Target, a Ylxp-like protein from Eubacteriales: MIIGSCKVYMNAPFSHSLKEKRMVVKSLIQKVRNKYNVSIAEVEDQDLHQSIVIGIVAVSTTTSHANSIVQNVVNYIEEISEADVIDSYIEII

Starting design, an antibody Fv: VH: QITLKESGPTLVKPTQTLTLTCTFSGFSLTTGDVSVSWIRQPPGKALEWLASIYGNDHKVNNPSLKSRLTVTKDTSKNQVVLTMTNMDPVDTATYYCARLDTAFSAYSGLDVWGQGTLVTVSS VL: DIQMTQSPSSLSTSVGDRVTITCRASQGVDDYFAWYQQKPGKAPKLLIYAASTLQSGVASRFSGSGSGTDFTFTISSLQPEDVATYFCQQHDDLPRTFGQGTKLEIK

A model of the two together, with the target as the first chain:
């Protein structure tokens, strides 16, 4: 069993409240869940209105496939998100 | 197991600065999924959230208290410190520190609280 | 700030009775909503988070329901040790805000 994990750091400079950030986060999470079979959640900076940290986990049988799934999700997030992706960190376990 | 304990002066004069220390054990304050918050409760009144500090050193303060609040941590001592300037009798309250852990749910609440310390502000 | 209004402010009832407490938020708070119990002279204890999820180690007679603006807390069969003040709390927006509390007593 191979686990692909990723943490995606994002910024929402247009957000003026925690509520505005959370609408962006919920929409993003739902869109990713609709397209990919991954576990996804906001994992850090719960009370910060412009900082978003998304955690993603995928299960696979090979390192190559695990990396591909996670990279595709990150690319999709970059494509659809209202928030800016600052950085992402992928780890295959 | 997991504990938090508040310490500091119990009597403060108006205009003085309050410094409270929260000493915790049983968990680490080193990542952005864990935070320690300060909450106060004036006698017979509702709880008021003051400030939070995350393990990654990110901080958030209640805007209604303006720049009166500073929260810091010392990870090597398992301590979080609240500093509140220009104390007034209306700031008389029991002050609590409490943990938030979002590792299992982003919707999580404040799951472990200290016993609280009453701070009286009087001339 | 999101105001949290609890009803009733106090309640006196008998052991074994069903207890219902309501909380209304001035704006929708989704499921970023929790219930706490506070016994006299003690710190609050988290009972329910995510509006309806029971915190680990909390008795099953406690439950929560609702979403958005209207939330309900229920004790299915009141026990003597449940005498306390109960607070709702939202964290969908900052500052985190608490209800004014409902004081529960036994007749």
């Amino acid at each position: 069993m191979i686990i692909g994990s990723c943490k995606v750091y994002m910024n929402a400079p247009f957000s003026h409240s925690l509520k505005e950030k959370r609408m962006v986060v919920k929409s993003l999470i739902q869109k990713v869940r609709n397209k990919y079979n991954v576990s996804i959640a906001e994992v850090e900076d719960q009370d910060l209105h412009q900082s978003i940290v998304i955690g993603i986990v995928a299960v696979s049988t090979t390192t190559s496939h695990a990396n591909s799934i996670v990279q595709n999700v990150v690319n999709y997030i970059e494509e659809i998100s209202e928030a800016d992706v600052i950085d992402s960190y992928i780890e295959i376990i | 197991q997991i504990t938090l304990k508040e310490s500091g002066p119990t009597l403060v004069k108006p205009t003085q600065t309050l410094t409270l220390t929260c000493t915790f054990s049983g968990f680490s304050l080193t990542t952005g999924d864990v935070s320690v918050s300060w909450i106060r409760q004036p006698p017979g009144k509702a709880l008021e959230w003051l400030a939070s500090i995350y393990g990654n050193d990110h901080k958030v303060n209640n805007p209604s208290l303006k720049s009166r609040l500073t929260v810091t941590k010392d990870t090597s001592k398992n301590q979080v410190v609240l500093t509140m300037t220009n104390m007034d009798p209306v700031d008389t309250a029991t002050y609590y520190c409490a943990r938030l852990d979002t590792a299992f749910s982003a919707y999580s609440g404040l799951d472990v609280w200290g016993q609280g310390t009453l701070v009286t502000v009087s001339s | 700030d999101i105001q949290m209004t609890q009803s009733p402010s106090s309640l006196s009832t008998s052991v074994g009775d069903r207890v219902t407490i309501t909380c209304r938020a001035s704006q929708g708070v989704d499921d970023y909503f929790a219930w706490y119990q506070q016994k006299p002279g003690k710190a609050p204890k988290l009972l329910i988070y995510a509006a309806s999820t029971l915190q680990s180690g909390v008795a099953s007679r406690f439950s929560g329901s609702g979403s958005g603006t209207d939330f309900t807390f229920t004790i299915s069969s009141l026990q003597p040790e449940d005498v306390a003040t109960y607070f709702c709390q939202q964290h969908d927006d900052l500052p985190r805000t608490f209800g004014q509390g409902t004081k529960l007593e036994i007749k």

The site spans two stretches of the target. One holds loop residues H16 and S17 and helical L18, K19 and R22; the other is the acidic loop from V43 to H49, with S51 on a strand. Antibody residues are marked HC (heavy chain) or LC (light chain) and numbered sequentially along each chain; unmarked residues are the target's. All structures and binding changes here are computed, not measured in the lab.

Step 1. Is the HC G32H variant likely to gain or lose affinity for the target?

Result: Likely to lose affinity. Histidine adds bulk to CDR-H1 where glycine allows a flexible backbone, but neither design is placed reliably on the target, so contacts cannot explain the loss.

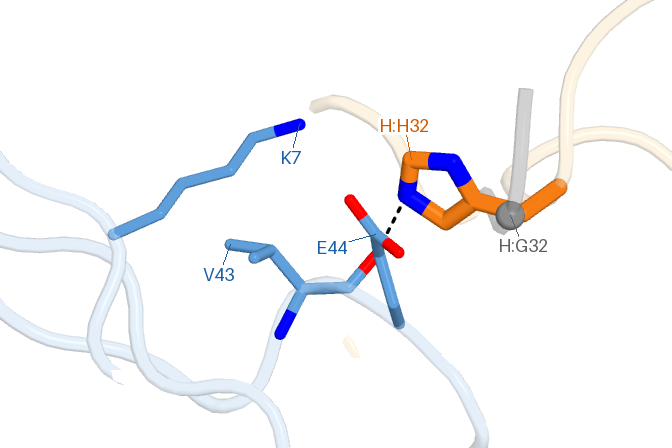
HC G32H near K7, V43 and E44, with the old side chain gray, the new one orange and target residues blue. In every panel, a dashed line is a polar contact in that particular model; the text goes by what most predictions agree on, which may be fewer bonds.

Step 2. Does HC Y54F weaken the interaction with the target?

Result: No, the predicted interaction is essentially unaffected. This CDR-H2 mutation removes a hydroxyl and keeps the ring. The binding mode remains uncertain, and the starting design stays.

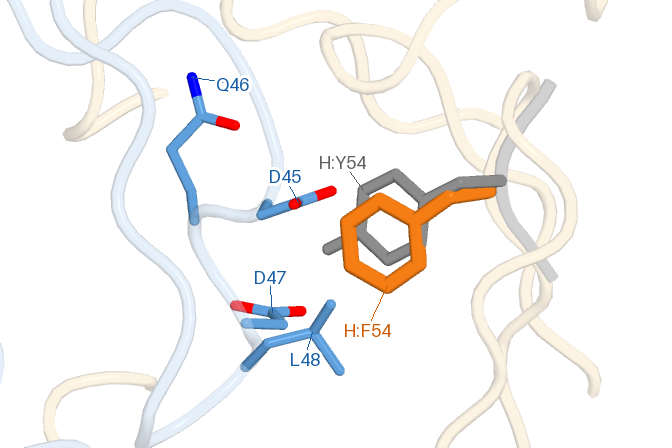
HC Y54F with target residues D45, Q46, D47 and L48.

Step 3. Any binding penalty from HC G32Y?

Result: Yes, a predicted penalty. There is still no dependable interface to inspect. Since histidine also fares worse, this position may need the small size or flexibility of glycine.

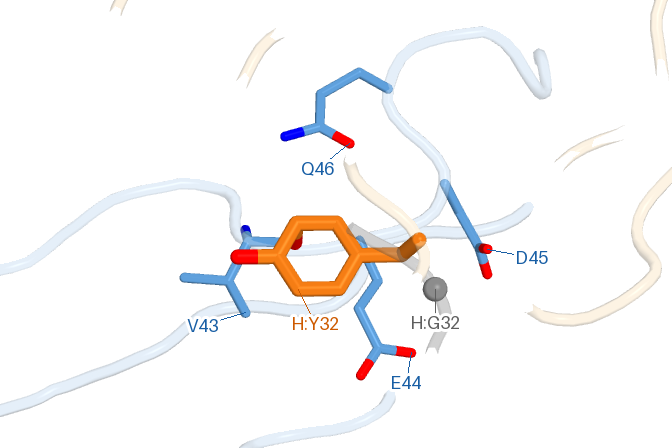
HC G32Y beside the target loop from V43 to Q46.

Step 4. If we introduce HC D33S, should we expect the binder to improve?

Result: Yes, improvement is expected, and the mutation is carried forward. The antibody now settles into a defined position, with HC S33 in CDR-H1 hydrogen bonding to the V43 backbone and to Q46. Removing a negative charge probably eases the approach to a loop bearing E44, D45 and D47, and serine can donate a hydrogen bond where a charged aspartate cannot.

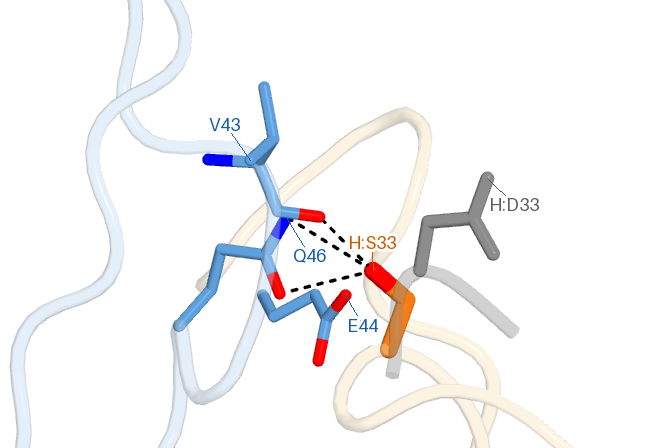
HC D33S with target residues V43, E44 and Q46.

Step 5. Would swapping the best design so far for its HC S33L variant improve our hit?

Result: No, a large setback is predicted. Leucine lacks the hydroxyl that bonds to V43 and Q46, and the antibody's placement becomes uncertain again. Being uncharged is apparently not enough here; small size or polarity seems to matter too.

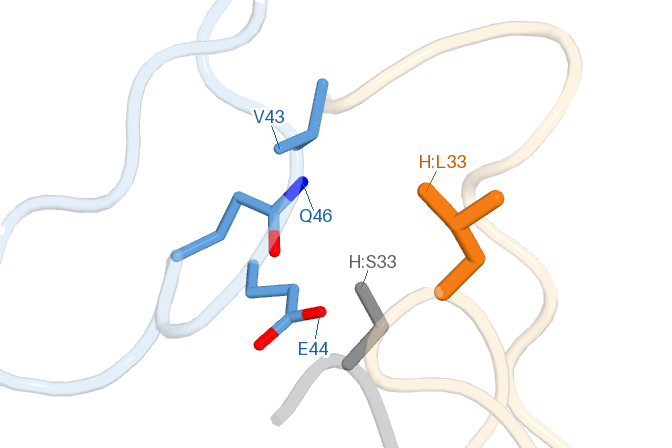
HC S33L near target residues V43, E44 and Q46.

Step 6. Does the LC V29E variant bind more tightly than the best design so far?

Result: No, it is predicted to bind far less tightly. LC V29 makes no lasting contact with the target, yet with glutamate no reliable binding mode emerges. The valine may support CDR-L1 from within, where a charge would be poorly tolerated.

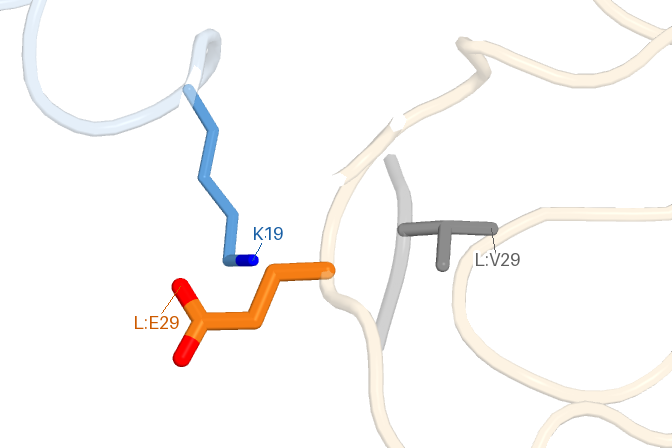
LC V29E laid onto the earlier design's pose, near target K19.

Step 7. Is the LC D93A variant likely to gain or lose affinity?

Result: Likely to gain affinity, so it becomes the best design so far. In CDR-L3, the aspartate only grazes H16, and alanine just brushes H16 and S17. Elsewhere, the HC T102 backbone loses its hydrogen bond to Q46. These contacts do not explain the gain, though shedding a charge with no evident partner may help.

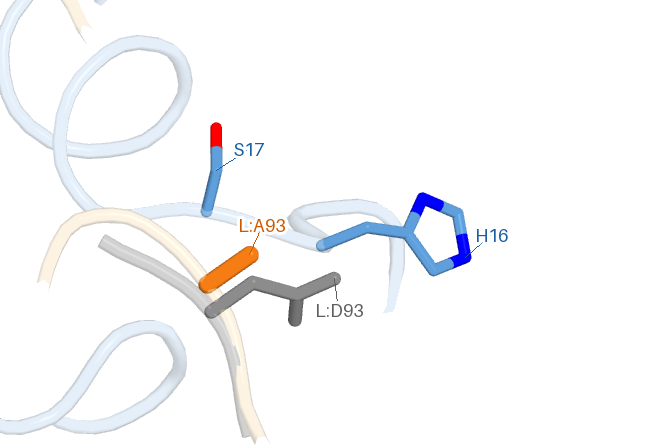
LC D93A beside target residues H16 and S17.

Step 8. Does LC R96H weaken the interaction?

Result: Yes, the modelled interaction weakens sharply. Arginine reaches from CDR-L3 to form a salt bridge with D47 and hydrogen bond to its backbone. The shorter, mostly neutral histidine hydrogen bonds to D47 without a salt bridge. The antibody shifts: HC G32 and HC S33 lose bonds to V43, E44 and Q46, while HC Y54 and HC H58 settle against D45 and LC D30 pairs with K26. The new contacts do not compensate, suggesting that a positive charge at D47 anchors the complex.

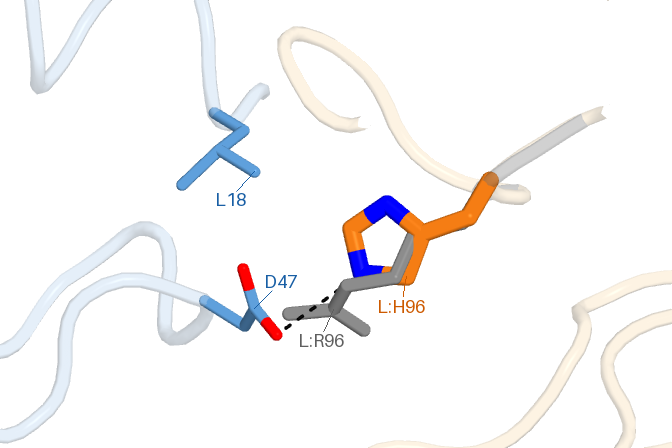
LC R96H near L18 and D47, with the old binder laid onto the new pose.

Step 9. Any binding penalty from HC Y54F, now that HC D33S/LC D93A are in place?

Result: None predicted, and no bonus either, so tyrosine stays. Phenylalanine still rests against D47 and L48 but cannot hydrogen bond to D47, which suggests the hydroxyl is dispensable. The HC S33 bonds to V43 and Q46 also disappear, so losing them does not always carry a cost.

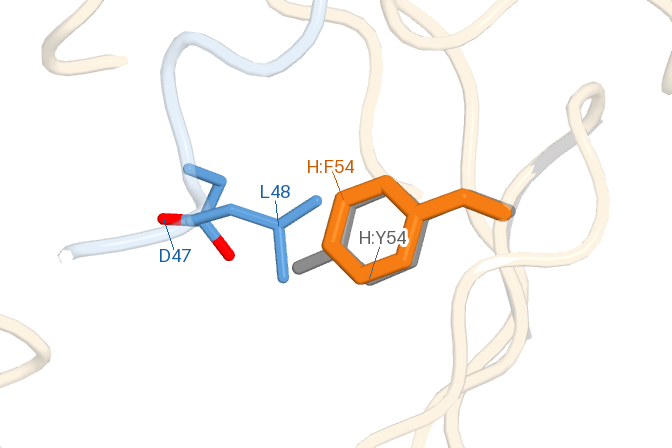
HC Y54F with target residues D47 and L48.

Step 10. If we introduce HC T31R, should we expect an improvement?

Result: No, expect a decline. This CDR-H1 threonine lightly touches E44. Arginine could in principle pair with that acid, but it finds no stable partner on the target, and the HC S33 hydrogen bonds are lost. A complementary charge nearby seems to be of little use without the geometry to engage it.

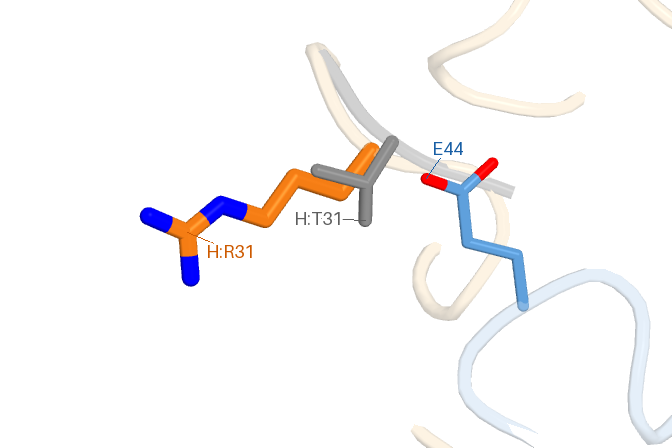
HC T31R near target residue E44.

Step 11. Would swapping the best design so far for its LC D92L variant improve our hit?

Result: No, the prediction is a major setback. LC D92, in CDR-L3, hydrogen bonds to the backbone of L18 and K19, lies against K19 and forms a salt bridge with it. Leucine keeps the main-chain bond to L18 and packs along S17, L18 and K19, but gives up the side chain's polar bonds. Heavy-chain packing rearranges, and the HC S33 bonds go. Hydrophobic contact appears a poor substitute for the carboxylate.

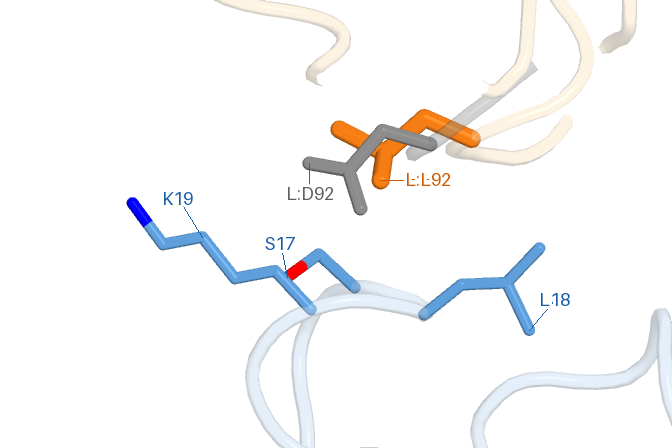
LC D92L with target residues S17, L18 and K19.

Step 12. Does the LC D92Q variant bind more tightly than the best design so far?

Result: No, less tightly, by prediction. Glutamine preserves the hydrogen bonds to the L18 and K19 backbone and leans on S17, but loses the salt bridge and packing with K19. The heavy chain changes much as it does with leucine. The retained polar bonds may soften the loss, while the missing charge probably still costs.

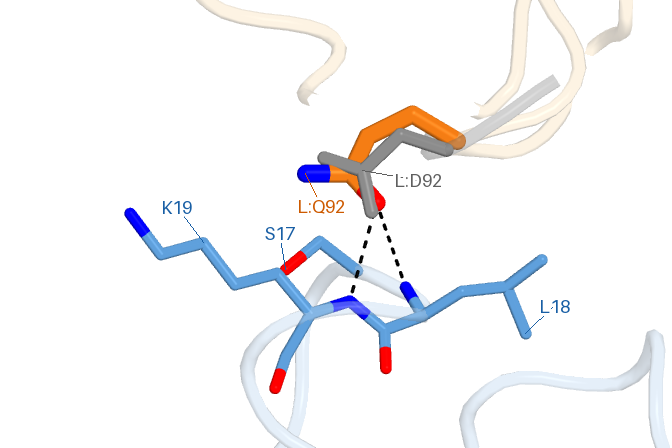
LC D92Q beside target residues S17, L18 and K19.

Step 13. Is the LC D92Y variant likely to gain or lose affinity?

Result: Likely to lose a great deal. Tyrosine hydrogen bonds to S17, packs against S17 and K19, and keeps the main-chain link to L18. Gone are the salt bridge and the side chain's bonds to the L18 and K19 backbone, along with the HC S33 bonds and HC H58's contact with L48. A large ring seems ill suited to this compact polar site.

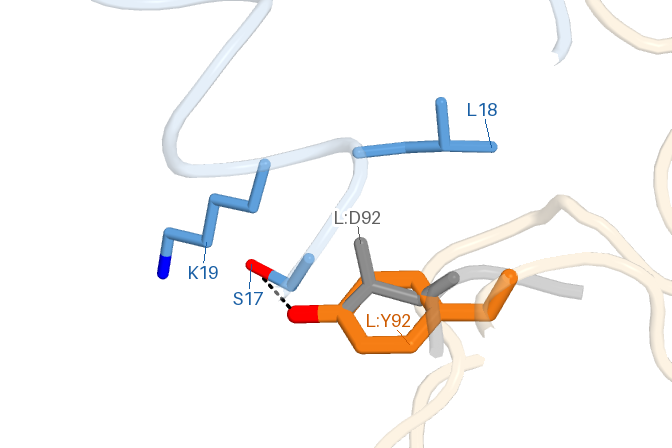
LC D92Y near target residues S17, L18 and K19.

Step 14. Does LC D92E weaken the interaction?

Result: Yes, the computed interaction weakens greatly. Glutamate retains the charge and the bonds to the L18 and K19 backbone, and adds bonds to S17 and H49. However, it forms no salt bridge with K19, which also loses its contacts with LC G28, LC D30 and LC Y32. The extra methylene probably disturbs the arrangement around that lysine. Every replacement tried loses the salt bridge, suggesting that aspartate's length matters along with its charge.

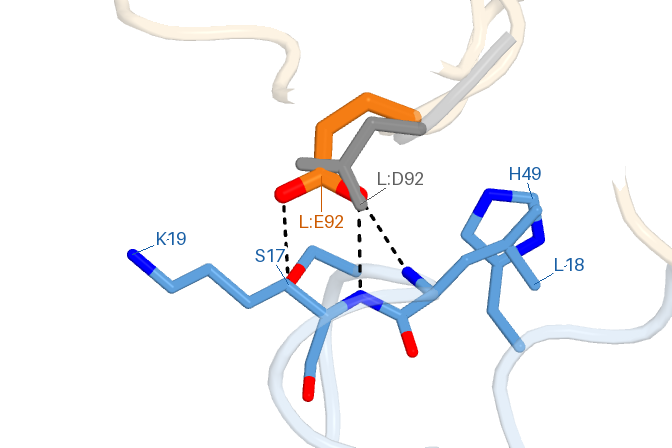
LC D92E with target residues S17, L18, K19 and H49.

Step 15. Any binding penalty from HC S33L on the design that carries LC D93A?

Result: Yes, again a heavy predicted penalty. This time the contacts can be read: leucine only skims V43, E44 and Q46, without serine's hydrogen bonds. HC T102 also stops packing against Q46, although HC V60 reaches L48. Since step 9 loses the serine's bonds harmlessly, leucine's nonpolar bulk is probably part of the problem.

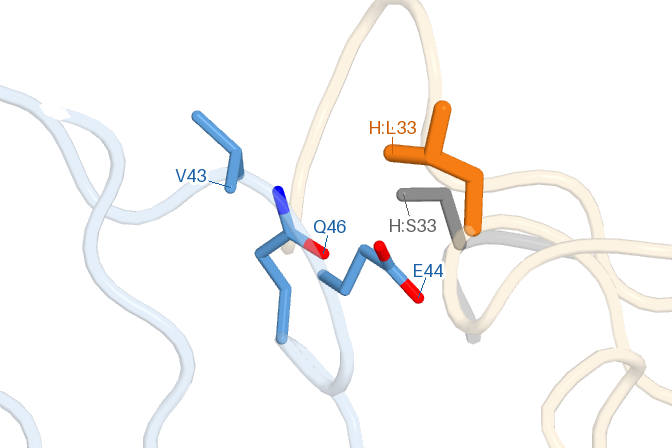
HC S33L beside target residues V43, E44 and Q46.

Step 16. If we introduce LC Y32V, should we expect the binder to improve?

Result: No, a decline is expected. The CDR-L1 tyrosine covers L18 and K19, whereas valine reaches only L18. New contacts appear (HC Y107 against L18, an LC D31 salt bridge with R22, and an LC D92 backbone bond to H49) but do not make up the difference. The broad ring likely helps by supporting the long side chain of K19.

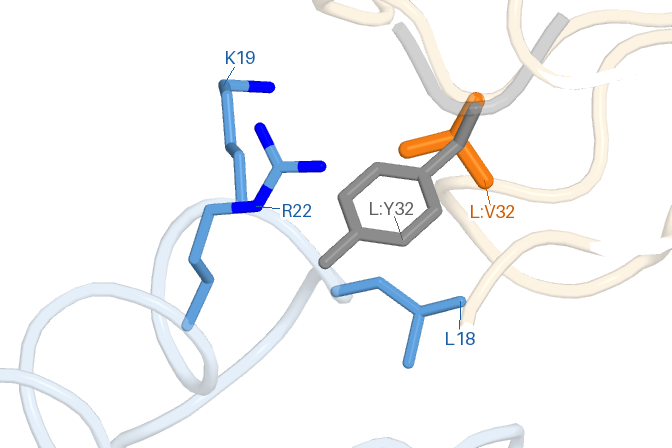
LC Y32V with target residues L18, K19 and R22.

Step 17. Would swapping the best design so far for its HC Y54G variant improve our hit?

Result: No, a setback is predicted. Glycine gives up the hydrogen bond to D47 and the packing against D47 and L48, leaving a faint touch on L48. HC S35 gains a bond to D47 and HC H58 meets S51, but the HC S33 bonds and the HC H58 bond to D45 vanish. Given that phenylalanine is tolerated, the ring looks like the useful part of this tyrosine.

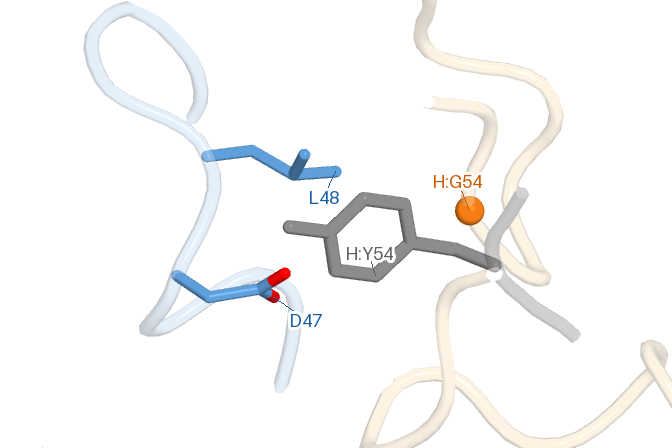
HC Y54G near target residues D47 and L48.

Step 18. Does the HC L100K variant bind more tightly than the best design so far?

Result: Yes, it is predicted to bind more tightly, and the mutation is kept. In CDR-H3, leucine offers D47 only a nonpolar surface. Lysine preserves the packing and adds a salt bridge, and HC T102 now rests against D47 too. The gain probably comes from giving this acid another positive partner alongside LC R96.

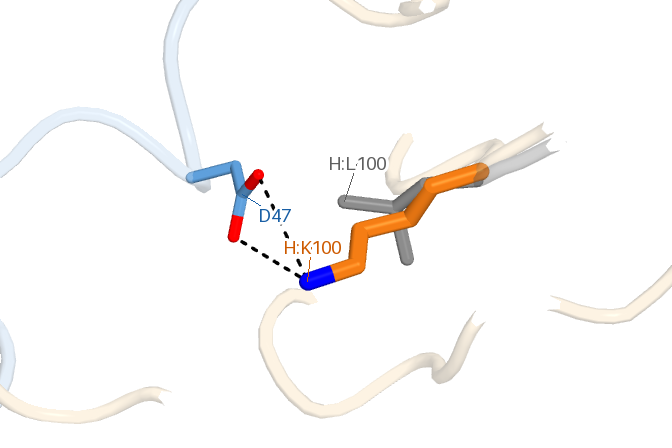
HC L100K beside target residue D47.

The best design overall carries HC D33S/HC L100K/LC D93A. It has a confidently modelled interface and is predicted to bind far better than the starting design.

Final design: VH: QITLKESGPTLVKPTQTLTLTCTFSGFSLTTGSVSVSWIRQPPGKALEWLASIYGNDHKVNNPSLKSRLTVTKDTSKNQVVLTMTNMDPVDTATYYCARKDTAFSAYSGLDVWGQGTLVTVSS VL: DIQMTQSPSSLSTSVGDRVTITCRASQGVDDYFAWYQQKPGKAPKLLIYAASTLQSGVASRFSGSGSGTDFTFTISSLQPEDVATYFCQQHDALPRTFGQGTKLEIK

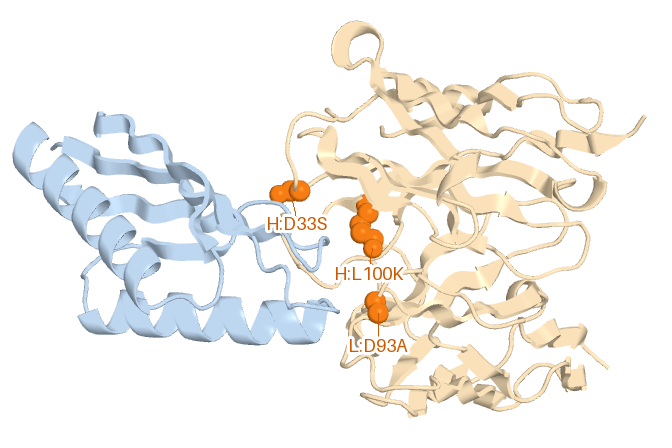
The final complex, with the target pale blue, the binder pale orange and side chains that differ from the start as orange spheres.

What does this target want from a binder?

At the acidic loop, the predictions favor positive side chains that reach D47, namely LC R96 and HC K100, and an aromatic ring at HC 54 against D47 and L48. They favor small residues in CDR-H1: glycine at HC 32, whose backbone bonds to E44 and D45, and serine at HC 33, facing V43 and Q46. HC N56 and HC H58 bond to D45 and HC T102 to Q46, though these positions are untested.

At the helix, the predictions favor aspartate at LC 92, which engages the L18 and K19 backbone as well as the charge of K19, and a broad ring at LC 32 across the same residues. Nearby, alanine is preferred to aspartate at LC 93.

The changes to avoid, by these predictions, are bulk at HC 32 or HC 33, acids at HC 33 or LC 29, arginine at HC 31, removal of the rings at HC 54 or LC 32, and loss of the salt bridges made by LC R96 and LC D92, even through a swap as mild as aspartate to glutamate.